The target is a cytosolic protein from Bacillaceae.

Target sequence: MSFFRALTTRYSKQCETKENHPDSDLKTRYYKGSFNQVFQAAEEIFKGDSNCRVTSASKEHGEIAVEVKGNVPAFLIVTIITVKPYETAIDMNISTEKFSLAGIHGALKSKLLSFYKKFDERFTYIGSGKHAE

Starting antibody Fv, with heavy chain (HC) and light chain (LC) each numbered sequentially: VH: DVQLQESGPSLVKPSQTLSLTCSVTGDPSSVLLLSWIRKFPGNRLEYMGYVVRYGYPEYNPSLKSRISITRDTSKNQYYLDLNSVTTEDTATYYCANEEPDYWGQGTLVTVSA VL: DIVLTQSPATLSVTPGNSVSLSCRASQSVGKKLHWYQQKSHESPRLLIKFGSTLVSGIPSRFSGSGSGTDFTLSINSVETEDFGMYFCQQVGKLPHTFGGGTKLEIK

This is the structural model for those sequences.
Amino acid sequence: MSFFRALTTRYSKQCETKENHPDSDLKTRYYKGSFNQVFQAAEEIFKGDSNCRVTSASKEHGEIAVEVKGNVPAFLIVTIITVKPYETAIDMNISTEKFSLAGIHGALKSKLLSFYKKFDERFTYIGSGKHAE
Amino acid sequence: DVQLQESGPSLVKPSQTLSLTCSVTGDPSSVLLLSWIRKFPGNRLEYMGYVVRYGYPEYNPSLKSRISITRDTSKNQYYLDLNSVTTEDTATYYCANEEPDYWGQGTLVTVSA
Amino acid sequence: DIVLTQSPATLSVTPGNSVSLSCRASQSVGKKLHWYQQKSHESPRLLIKFGSTLVSGIPSRFSGSGSGTDFTLSINSVETEDFGMYFCQQVGKLPHTFGGGTKLEIK
Repeated sequence: MSFFRALTTRYSKQCETKENHPDSDLKTRYYKGSFNQVFQAAEEIFKGDSNCRVTSASKEHGEIAVEVKGNVPAFLIVTIITVKPYETAIDMNISTEKFSLAGIHGALKSKLLSFYKKFDERFTYIGSGKHAE
Repeated sequence: DVQLQESGPSLVKPSQTLSLTCSVTGDPSSVLLLSWIRKFPGNRLEYMGYVVRYGYPEYNPSLKSRISITRDTSKNQYYLDLNSVTTEDTATYYCANEEPDYWGQGTLVTVSA
Repeated sequence: DIVLTQSPATLSVTPGNSVSLSCRASQSVGKKLHWYQQKSHESPRLLIKFGSTLVSGIPSRFSGSGSGTDFTLSINSVETEDFGMYFCQQVGKLPHTFGGGTKLEIK
């Protein structure tokens, strides 16, 4: 369990990415960029978004914690993982304390995918899921 | 910022194992991947391989049978072992970060009987 | 492995003049090419990343261009401290190979 993820496990609703996710949109995404480039871009993306507040960032753990404002207030953990030189993975977990809202998972998924789109604009997307060629 | 420093023997006999250490100081948390690169006489550079600080190494196929790259994260040190050296392994050895934009000063290793 | 061919092998120039150094890849690397300077008894110094991005702290007389297989490092108004070796490196496919270098020397 990540350092920041332990802080959010009590939330009732969440949407996460992972290598083996059954939803192809929510598989871990891989980008052509160094760890330092991707980490810096992530900080810039979230600090530049008026609906986001970066609450903490740790290069040591490769994690950024973000409060996401809006109709469905949420907490986002972005995990950045070095795989190979210039091959960096990004995982995300977004969660909310709001319970029983219609379309809550779809709203969380839509927001998560909007953040991936911003990474796609900055880096060459090289694949999703387990990175094996 | 980050500082990298190679250390180890400057002379190794043929058939022995060349062993080098790269020490990382300054901001070691920003070095999540460490590469070894060598420069032969005549100015040819060869990418030898890398290890991820919290992960696995991968090696240049030309060296795969002889090379090992390891690390000790508690000491912020990375290691190169090159087995069964010959005079053709005489080179200046560098450690470098991922980009690489931080390089050690380099250490000349001569392989000679 | 992707082979990088640098030309010329040696380039003699009078300070104040401008030069261009070539790096050609055996297959496309997109923009995934770096340029380094290495002076005698020093470590390589990154000048240009990703074909054309000037590294912070490098003088603006250095520039890079090209993509795919053909890349150029340009130095406008060469200064005496610019003499030394120049290497390209591709970072598109492992192993991240280097070119054979161009020696920039005083004419």

Every structure and binding effect described here is a computed prediction, and none has been measured.

## HC position 29

What happens on changing HC serine 29 to alanine, in CDR-H1? The predicted stability of the complex is essentially unchanged. Ser29 only grazes Lys59 in a target loop, while alanine rests against neighbouring Glu60. The hydroxyl seems to contribute little, and the starting design remains the running best.

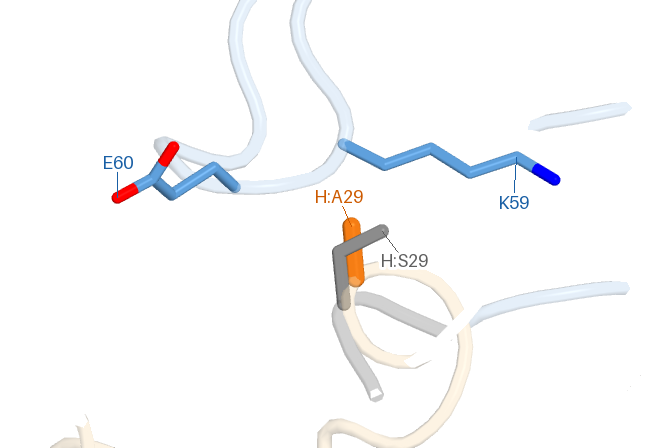
HC serine 29 to alanine near target Lys59 and Glu60, with the old side chain gray, the new one orange and target residues blue. Each close-up shows one of several predicted models, with close polar atoms joined by dashes; the description keeps to bonds found in a majority of the models.

## HC positions 52 and 58, LC position 91

How does the complex respond to HC valine 52 to arginine, HC glutamate 58 to threonine and LC valine 91 to glutamate? This candidate is predicted to destabilize it severely.

No reliable binding geometry emerges, so only the old contacts offer clues. In CDR-H2, Val52 skims target Thr82 and Val83, and Glu58 forms a salt bridge with target Lys84. Val91, in CDR-L3, lies against target Tyr86. Arginine may crowd the strand, threonine cannot keep the bridge, and glutamate may be ill suited to an aromatic neighbour, but their effects cannot be separated.

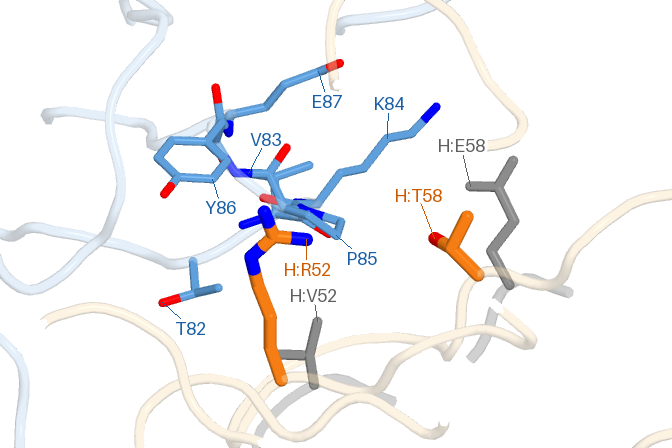
HC valine 52 to arginine and glutamate 58 to threonine, overlaid on the earlier pose beside target Thr82 through Glu87.

## HC positions 32 and 99, LC position 50

What about HC leucine 32 to asparagine, HC glutamate 99 to leucine and LC phenylalanine 50 to tyrosine? A large destabilization is predicted, with no dependable pose.

In the running best, HC Leu32 meets Phe35 on a target helix, and Phe50 in CDR-L2 touches target Gln37 and Tyr86. Glu99, in CDR-H3, hydrogen bonds to target Ser34 and, through its own backbone, to Tyr86. Leucine has no polar side chain to offer Ser34, and asparagine gives Phe35 less nonpolar surface. Either could contribute, as could the added hydroxyl.

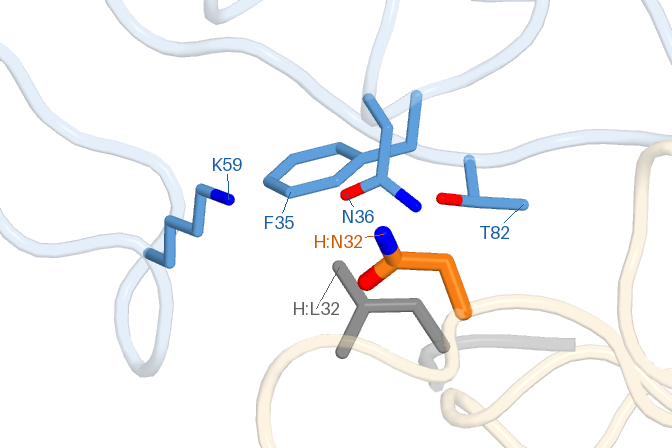
HC leucine 32 to asparagine, overlaid on the earlier pose among target Phe35, Asn36, Lys59 and Thr82.

## HC position 52, LC positions 50 and 91

Where do HC valine 52 to methionine, LC phenylalanine 50 to tyrosine and LC valine 91 to serine lead? They are predicted to destabilize the complex greatly, and the model cannot place the antibody with confidence.

Methionine needs more room than valine beside target Thr82 and Val83. Both LC mutations add a hydroxyl to a residue that contacts target Tyr86, which may favor nonpolar neighbours. None is tested alone, so these remain possibilities.

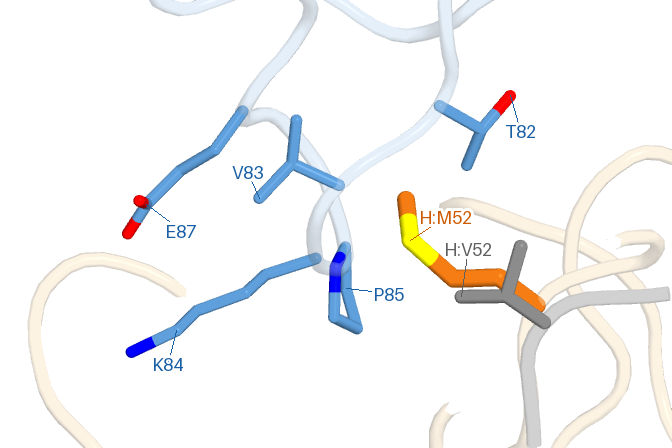
HC valine 52 to methionine, overlaid on the earlier pose near target Thr82, Val83 and Lys84.

## HC position 30, LC positions 31 and 32

What follows from HC serine 30 to glycine, LC lysine 31 to threonine and LC lysine 32 to aspartate? Together they are predicted to stabilize the complex, and this candidate becomes the running best.

In CDR-L1, LC Lys32 had placed its positive charge against another lysine, target Lys32. Aspartate turns that pairing into a salt bridge. HC Ser30 had only brushed target Asn36 and Lys59, whereas Gly30 hydrogen bonds to Asn36 through its backbone. LC position 31 makes no lasting contact in either form. The charge reversal is an appealing explanation, though the gain belongs to the whole set.

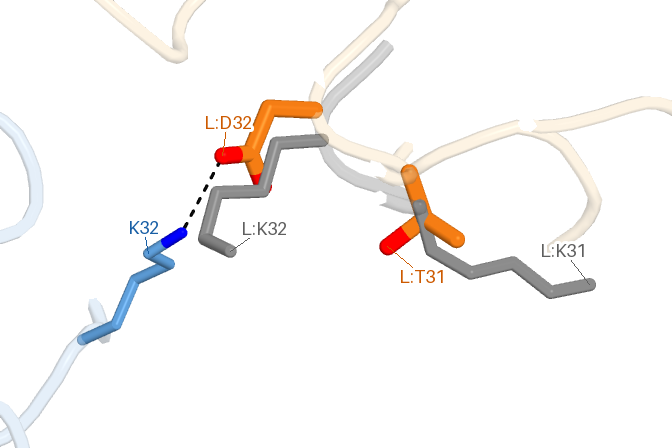
LC lysine 32 to aspartate and lysine 31 to threonine, shown with target Lys32.

## HC positions 29 and 52, LC position 96

How does the running best fare with HC serine 29 to alanine, HC valine 52 to threonine and LC histidine 96 to phenylalanine? The prediction is a sharply destabilized complex.

Position 29 keeps its contacts with target Lys59 and Glu60, and position 96, in CDR-L3, stays on target Pro85. Val52 now sits against target Val83, but the more polar threonine hardly reaches it. HC Leu32 also loses target Phe35, and HC Glu58 loses its salt bridge. HC Arg53 gains hydrogen bonds to the backbone of target Lys59 and Glu60, apparently too little to offset the looser fit.

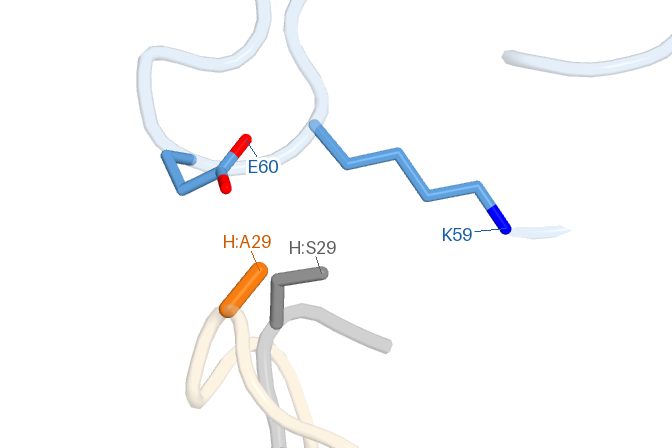
HC serine 29 to alanine beside target Lys59 and Glu60.

## HC position 50

What does HC tyrosine 50 to leucine do by itself? It is predicted to destabilize the complex strongly, leaving no trustworthy pose. This CDR-H2 tyrosine lies against target Lys84 and Pro85, where a strand runs into a loop. A flat aromatic ring suits both proline and the hydrocarbon stem of lysine, and the shorter, branched leucine probably cannot cover the same surface.

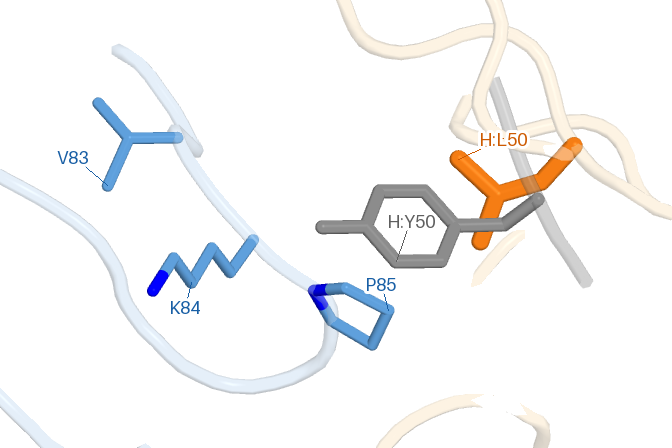
HC tyrosine 50 to leucine near target Val83, Lys84 and Pro85.

## HC position 33

And HC leucine 33 to tryptophan? Here the predicted destabilization is large, and no convincing arrangement is found. Leu33, in CDR-H1, touches the same target Lys84 and Pro85. Tryptophan is also largely hydrophobic but much bulkier, which suggests that the space is already well filled.

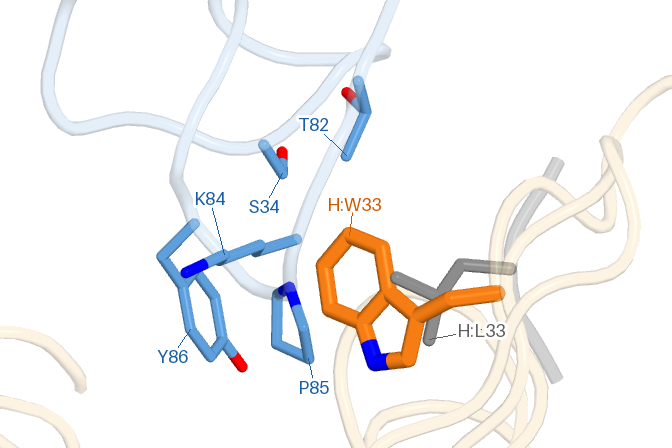
HC leucine 33 to tryptophan among target Ser34, Thr82, Lys84, Pro85 and Tyr86.

## HC positions 97 and 99, LC position 50

What results from HC asparagine 97 to serine, HC glutamate 99 to aspartate and LC phenylalanine 50 to leucine? The complex is predicted to be far less stable.

Asp99 keeps the charge and still touches target Ser34, but the hydrogen bonds to Ser34 and Tyr86 disappear, perhaps because it is shorter. LC Leu50 gives up the ring's contact with target Tyr86 and only skims Gln37, although LC His34 gains packing against Tyr86. Position 97 has no steady contact either way. Weaker anchoring around Tyr86 is a plausible cause.

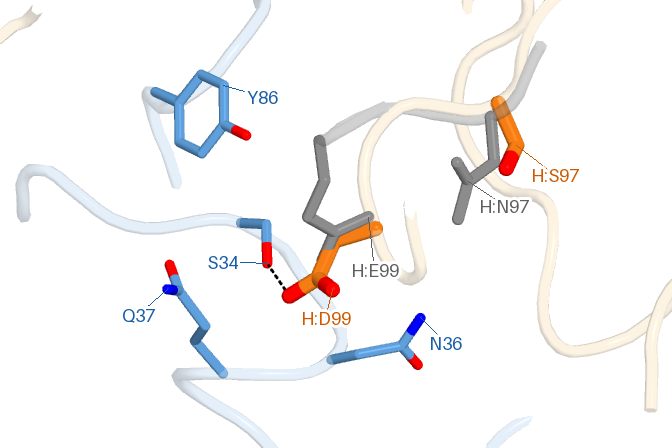
HC glutamate 99 to aspartate and asparagine 97 to serine, with target Ser34, Asn36, Gln37 and Tyr86.

## HC positions 29, 30 and 54

What if HC serine 29 to alanine joins HC glycine 30 to serine and HC tyrosine 54 to leucine? This combination is predicted to destabilize the complex.

Position 29 keeps its partners, and Ser30 retains the backbone hydrogen bond to target Asn36, so that bond does not require glycine. Position 54, in CDR-H2, trades a faint contact with target Glu60 for one with Ile81. The salt bridge from HC Glu58 is lost, but the contacts do not clearly explain the decline.

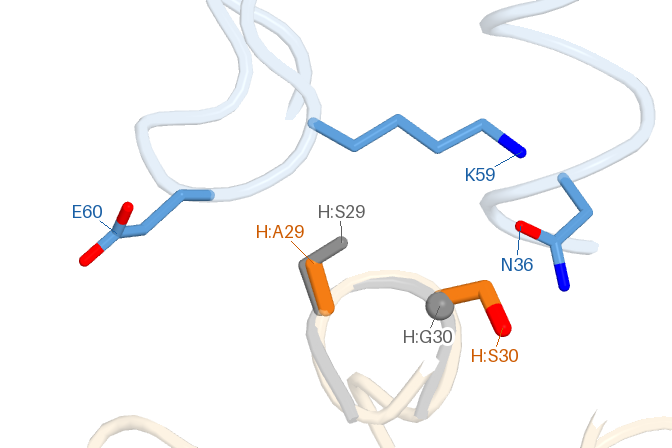
HC serine 29 to alanine and glycine 30 to serine near target Asn36, Lys59 and Glu60.

## HC position 50 again

How does HC tyrosine 50 to isoleucine compare with the running best? It is predicted to destabilize the complex, though less than leucine does. Ile50 holds target Pro85 but no longer reaches Lys84. HC Leu33 shifts from Lys84 to Thr82, and the Glu58 salt bridge breaks. Both replacements suggest that hydrophobicity alone cannot substitute for tyrosine's shape and reach.

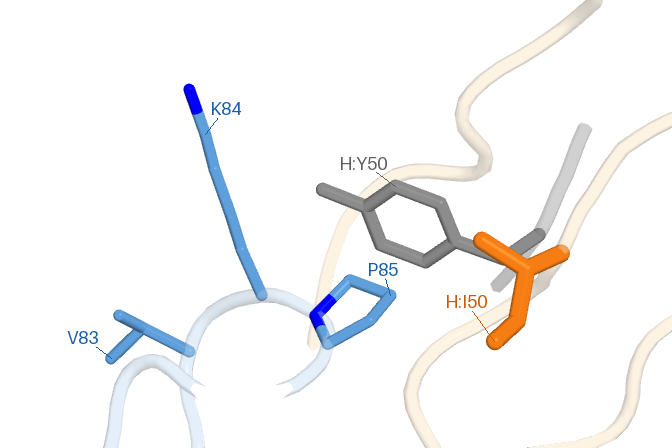
HC tyrosine 50 to isoleucine beside target Val83, Lys84 and Pro85.

## HC position 32

What is the effect of HC leucine 32 to lysine? The mutation is predicted to stabilize the complex and is carried into the running best.

Lysine preserves leucine's contact with target Phe35 and adds hydrogen bonds to the backbone of Lys59 and Glu60. Its long stem can lie along the ring while its amino group reaches the loop's carbonyls, a double role that asparagine is probably too short to play. LC Phe50 also gains contact with target Lys32.

There are costs: HC Glu58 loses its salt bridge, HC Glu99 its packing against target Tyr86, and LC His34 its hydrogen bond to that tyrosine. None of these appears indispensable.

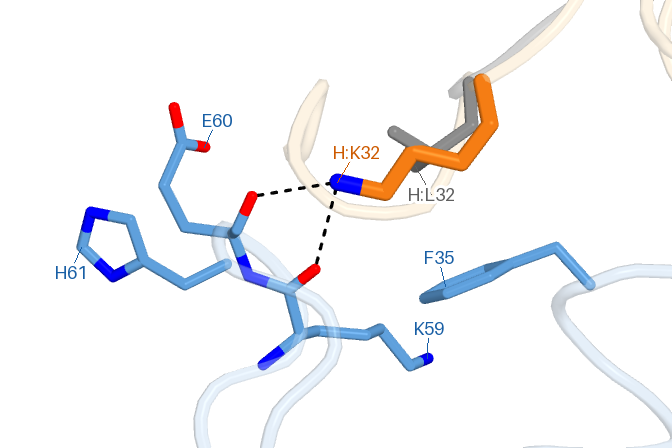
HC leucine 32 to lysine with target Phe35, Lys59, Glu60 and His61.

## HC position 29, LC positions 32 and 49

What comes of HC serine 29 to alanine, LC aspartate 32 to arginine and LC lysine 49 to tyrosine? A major destabilization is predicted.

Arg32 exchanges the salt bridge with target Lys32 for one with Glu87. Framework Tyr49 hydrogen bonds to target Gln37 and leans on Tyr86, both of which lysine scarcely touched. HC Asp27 and Tyr54 gain polar contacts with target Lys59 and Glu60, respectively. However, Ala29 loses Glu60, and HC Glu99 loses its backbone hydrogen bond to Tyr86. That loss, or the positive charge returning near target Lys32, may outweigh the new contacts.

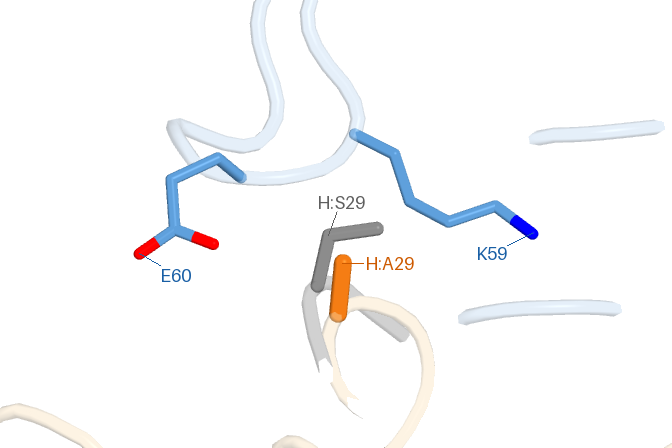
HC serine 29 to alanine next to target Lys59 and Glu60.

## HC positions 34 and 54, LC position 96

What do HC leucine 34 to valine, HC tyrosine 54 to arginine and LC histidine 96 to tyrosine bring? They are predicted to stabilize the complex, giving a new running best.

Arg54 settles against target Ile81, where tyrosine had no steady contact by this stage. LC Tyr96 keeps histidine's contact with target Pro85 using a larger ring. Position 34 has no persistent target contact, yet HC Lys32, Leu33 and Val52 all gain target Thr82. The heavy chain seems to sit more snugly along this strand, though no single mutation can be credited.

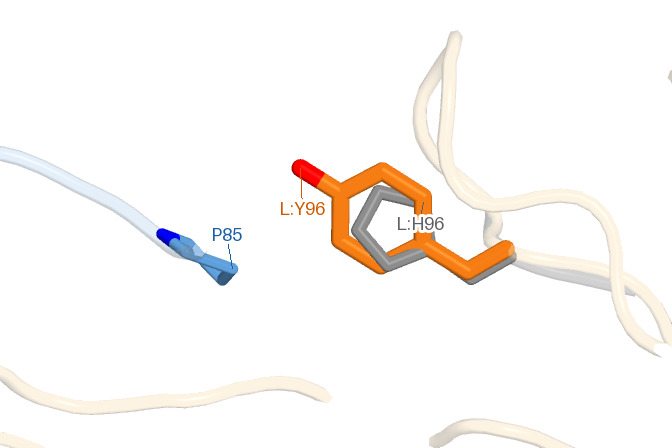
LC histidine 96 to tyrosine against target Pro85.

## What the target wants

This last candidate is the best overall, predicted to form a far more stable complex than the starting design, with a confidently modelled interface.

Final sequence: VH: DVQLQESGPSLVKPSQTLSLTCSVTGDPSGVKLVSWIRKFPGNRLEYMGYVVRRGYPEYNPSLKSRISITRDTSKNQYYLDLNSVTTEDTATYYCANEEPDYWGQGTLVTVSA VL: DIVLTQSPATLSVTPGNSVSLSCRASQSVGTDLHWYQQKSHESPRLLIKFGSTLVSGIPSRFSGSGSGTDFTLSINSVETEDFGMYFCQQVGKLPYTFGGGTKLEIK

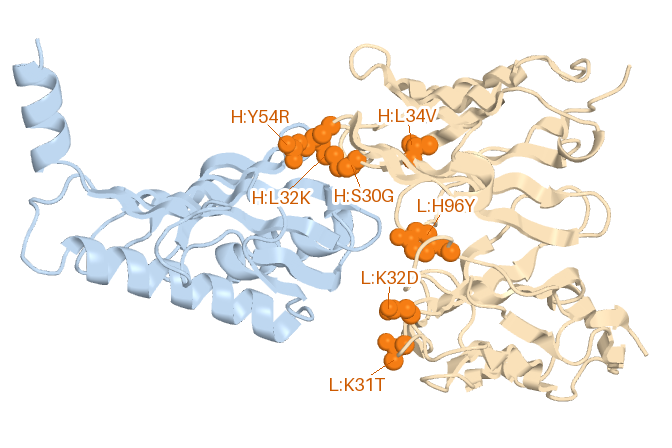
The final complex, with the target pale blue, the binder pale orange and side chains that differ from the start as orange spheres.

The predictions favor a close fit around target Lys84, Pro85 and Tyr86. The clearest evidence comes from single mutations: tyrosine at HC 50, a moderately sized leucine at HC 33, and lysine at HC 32 to span target Phe35 and the Lys59–Glu60 backbone.

Less directly, they favor aspartate at LC 32 opposite target Lys32, aromatic rings at LC 50 and 96, and valine at HC 52 with arginine at HC 54 along the Ile81–Thr82 strand. HC Glu98 and Glu99 supply hydrogen bonds around target Ser34, Phe35, Asn36 and Tyr86, while the HC Gly30 backbone also engages Asn36.

The changes to avoid are leucine or isoleucine at HC 50 and tryptophan at HC 33. On evidence from combined mutations, it also seems prudent to avoid replacing HC Glu99 or Val52, or putting a positive charge at LC 32.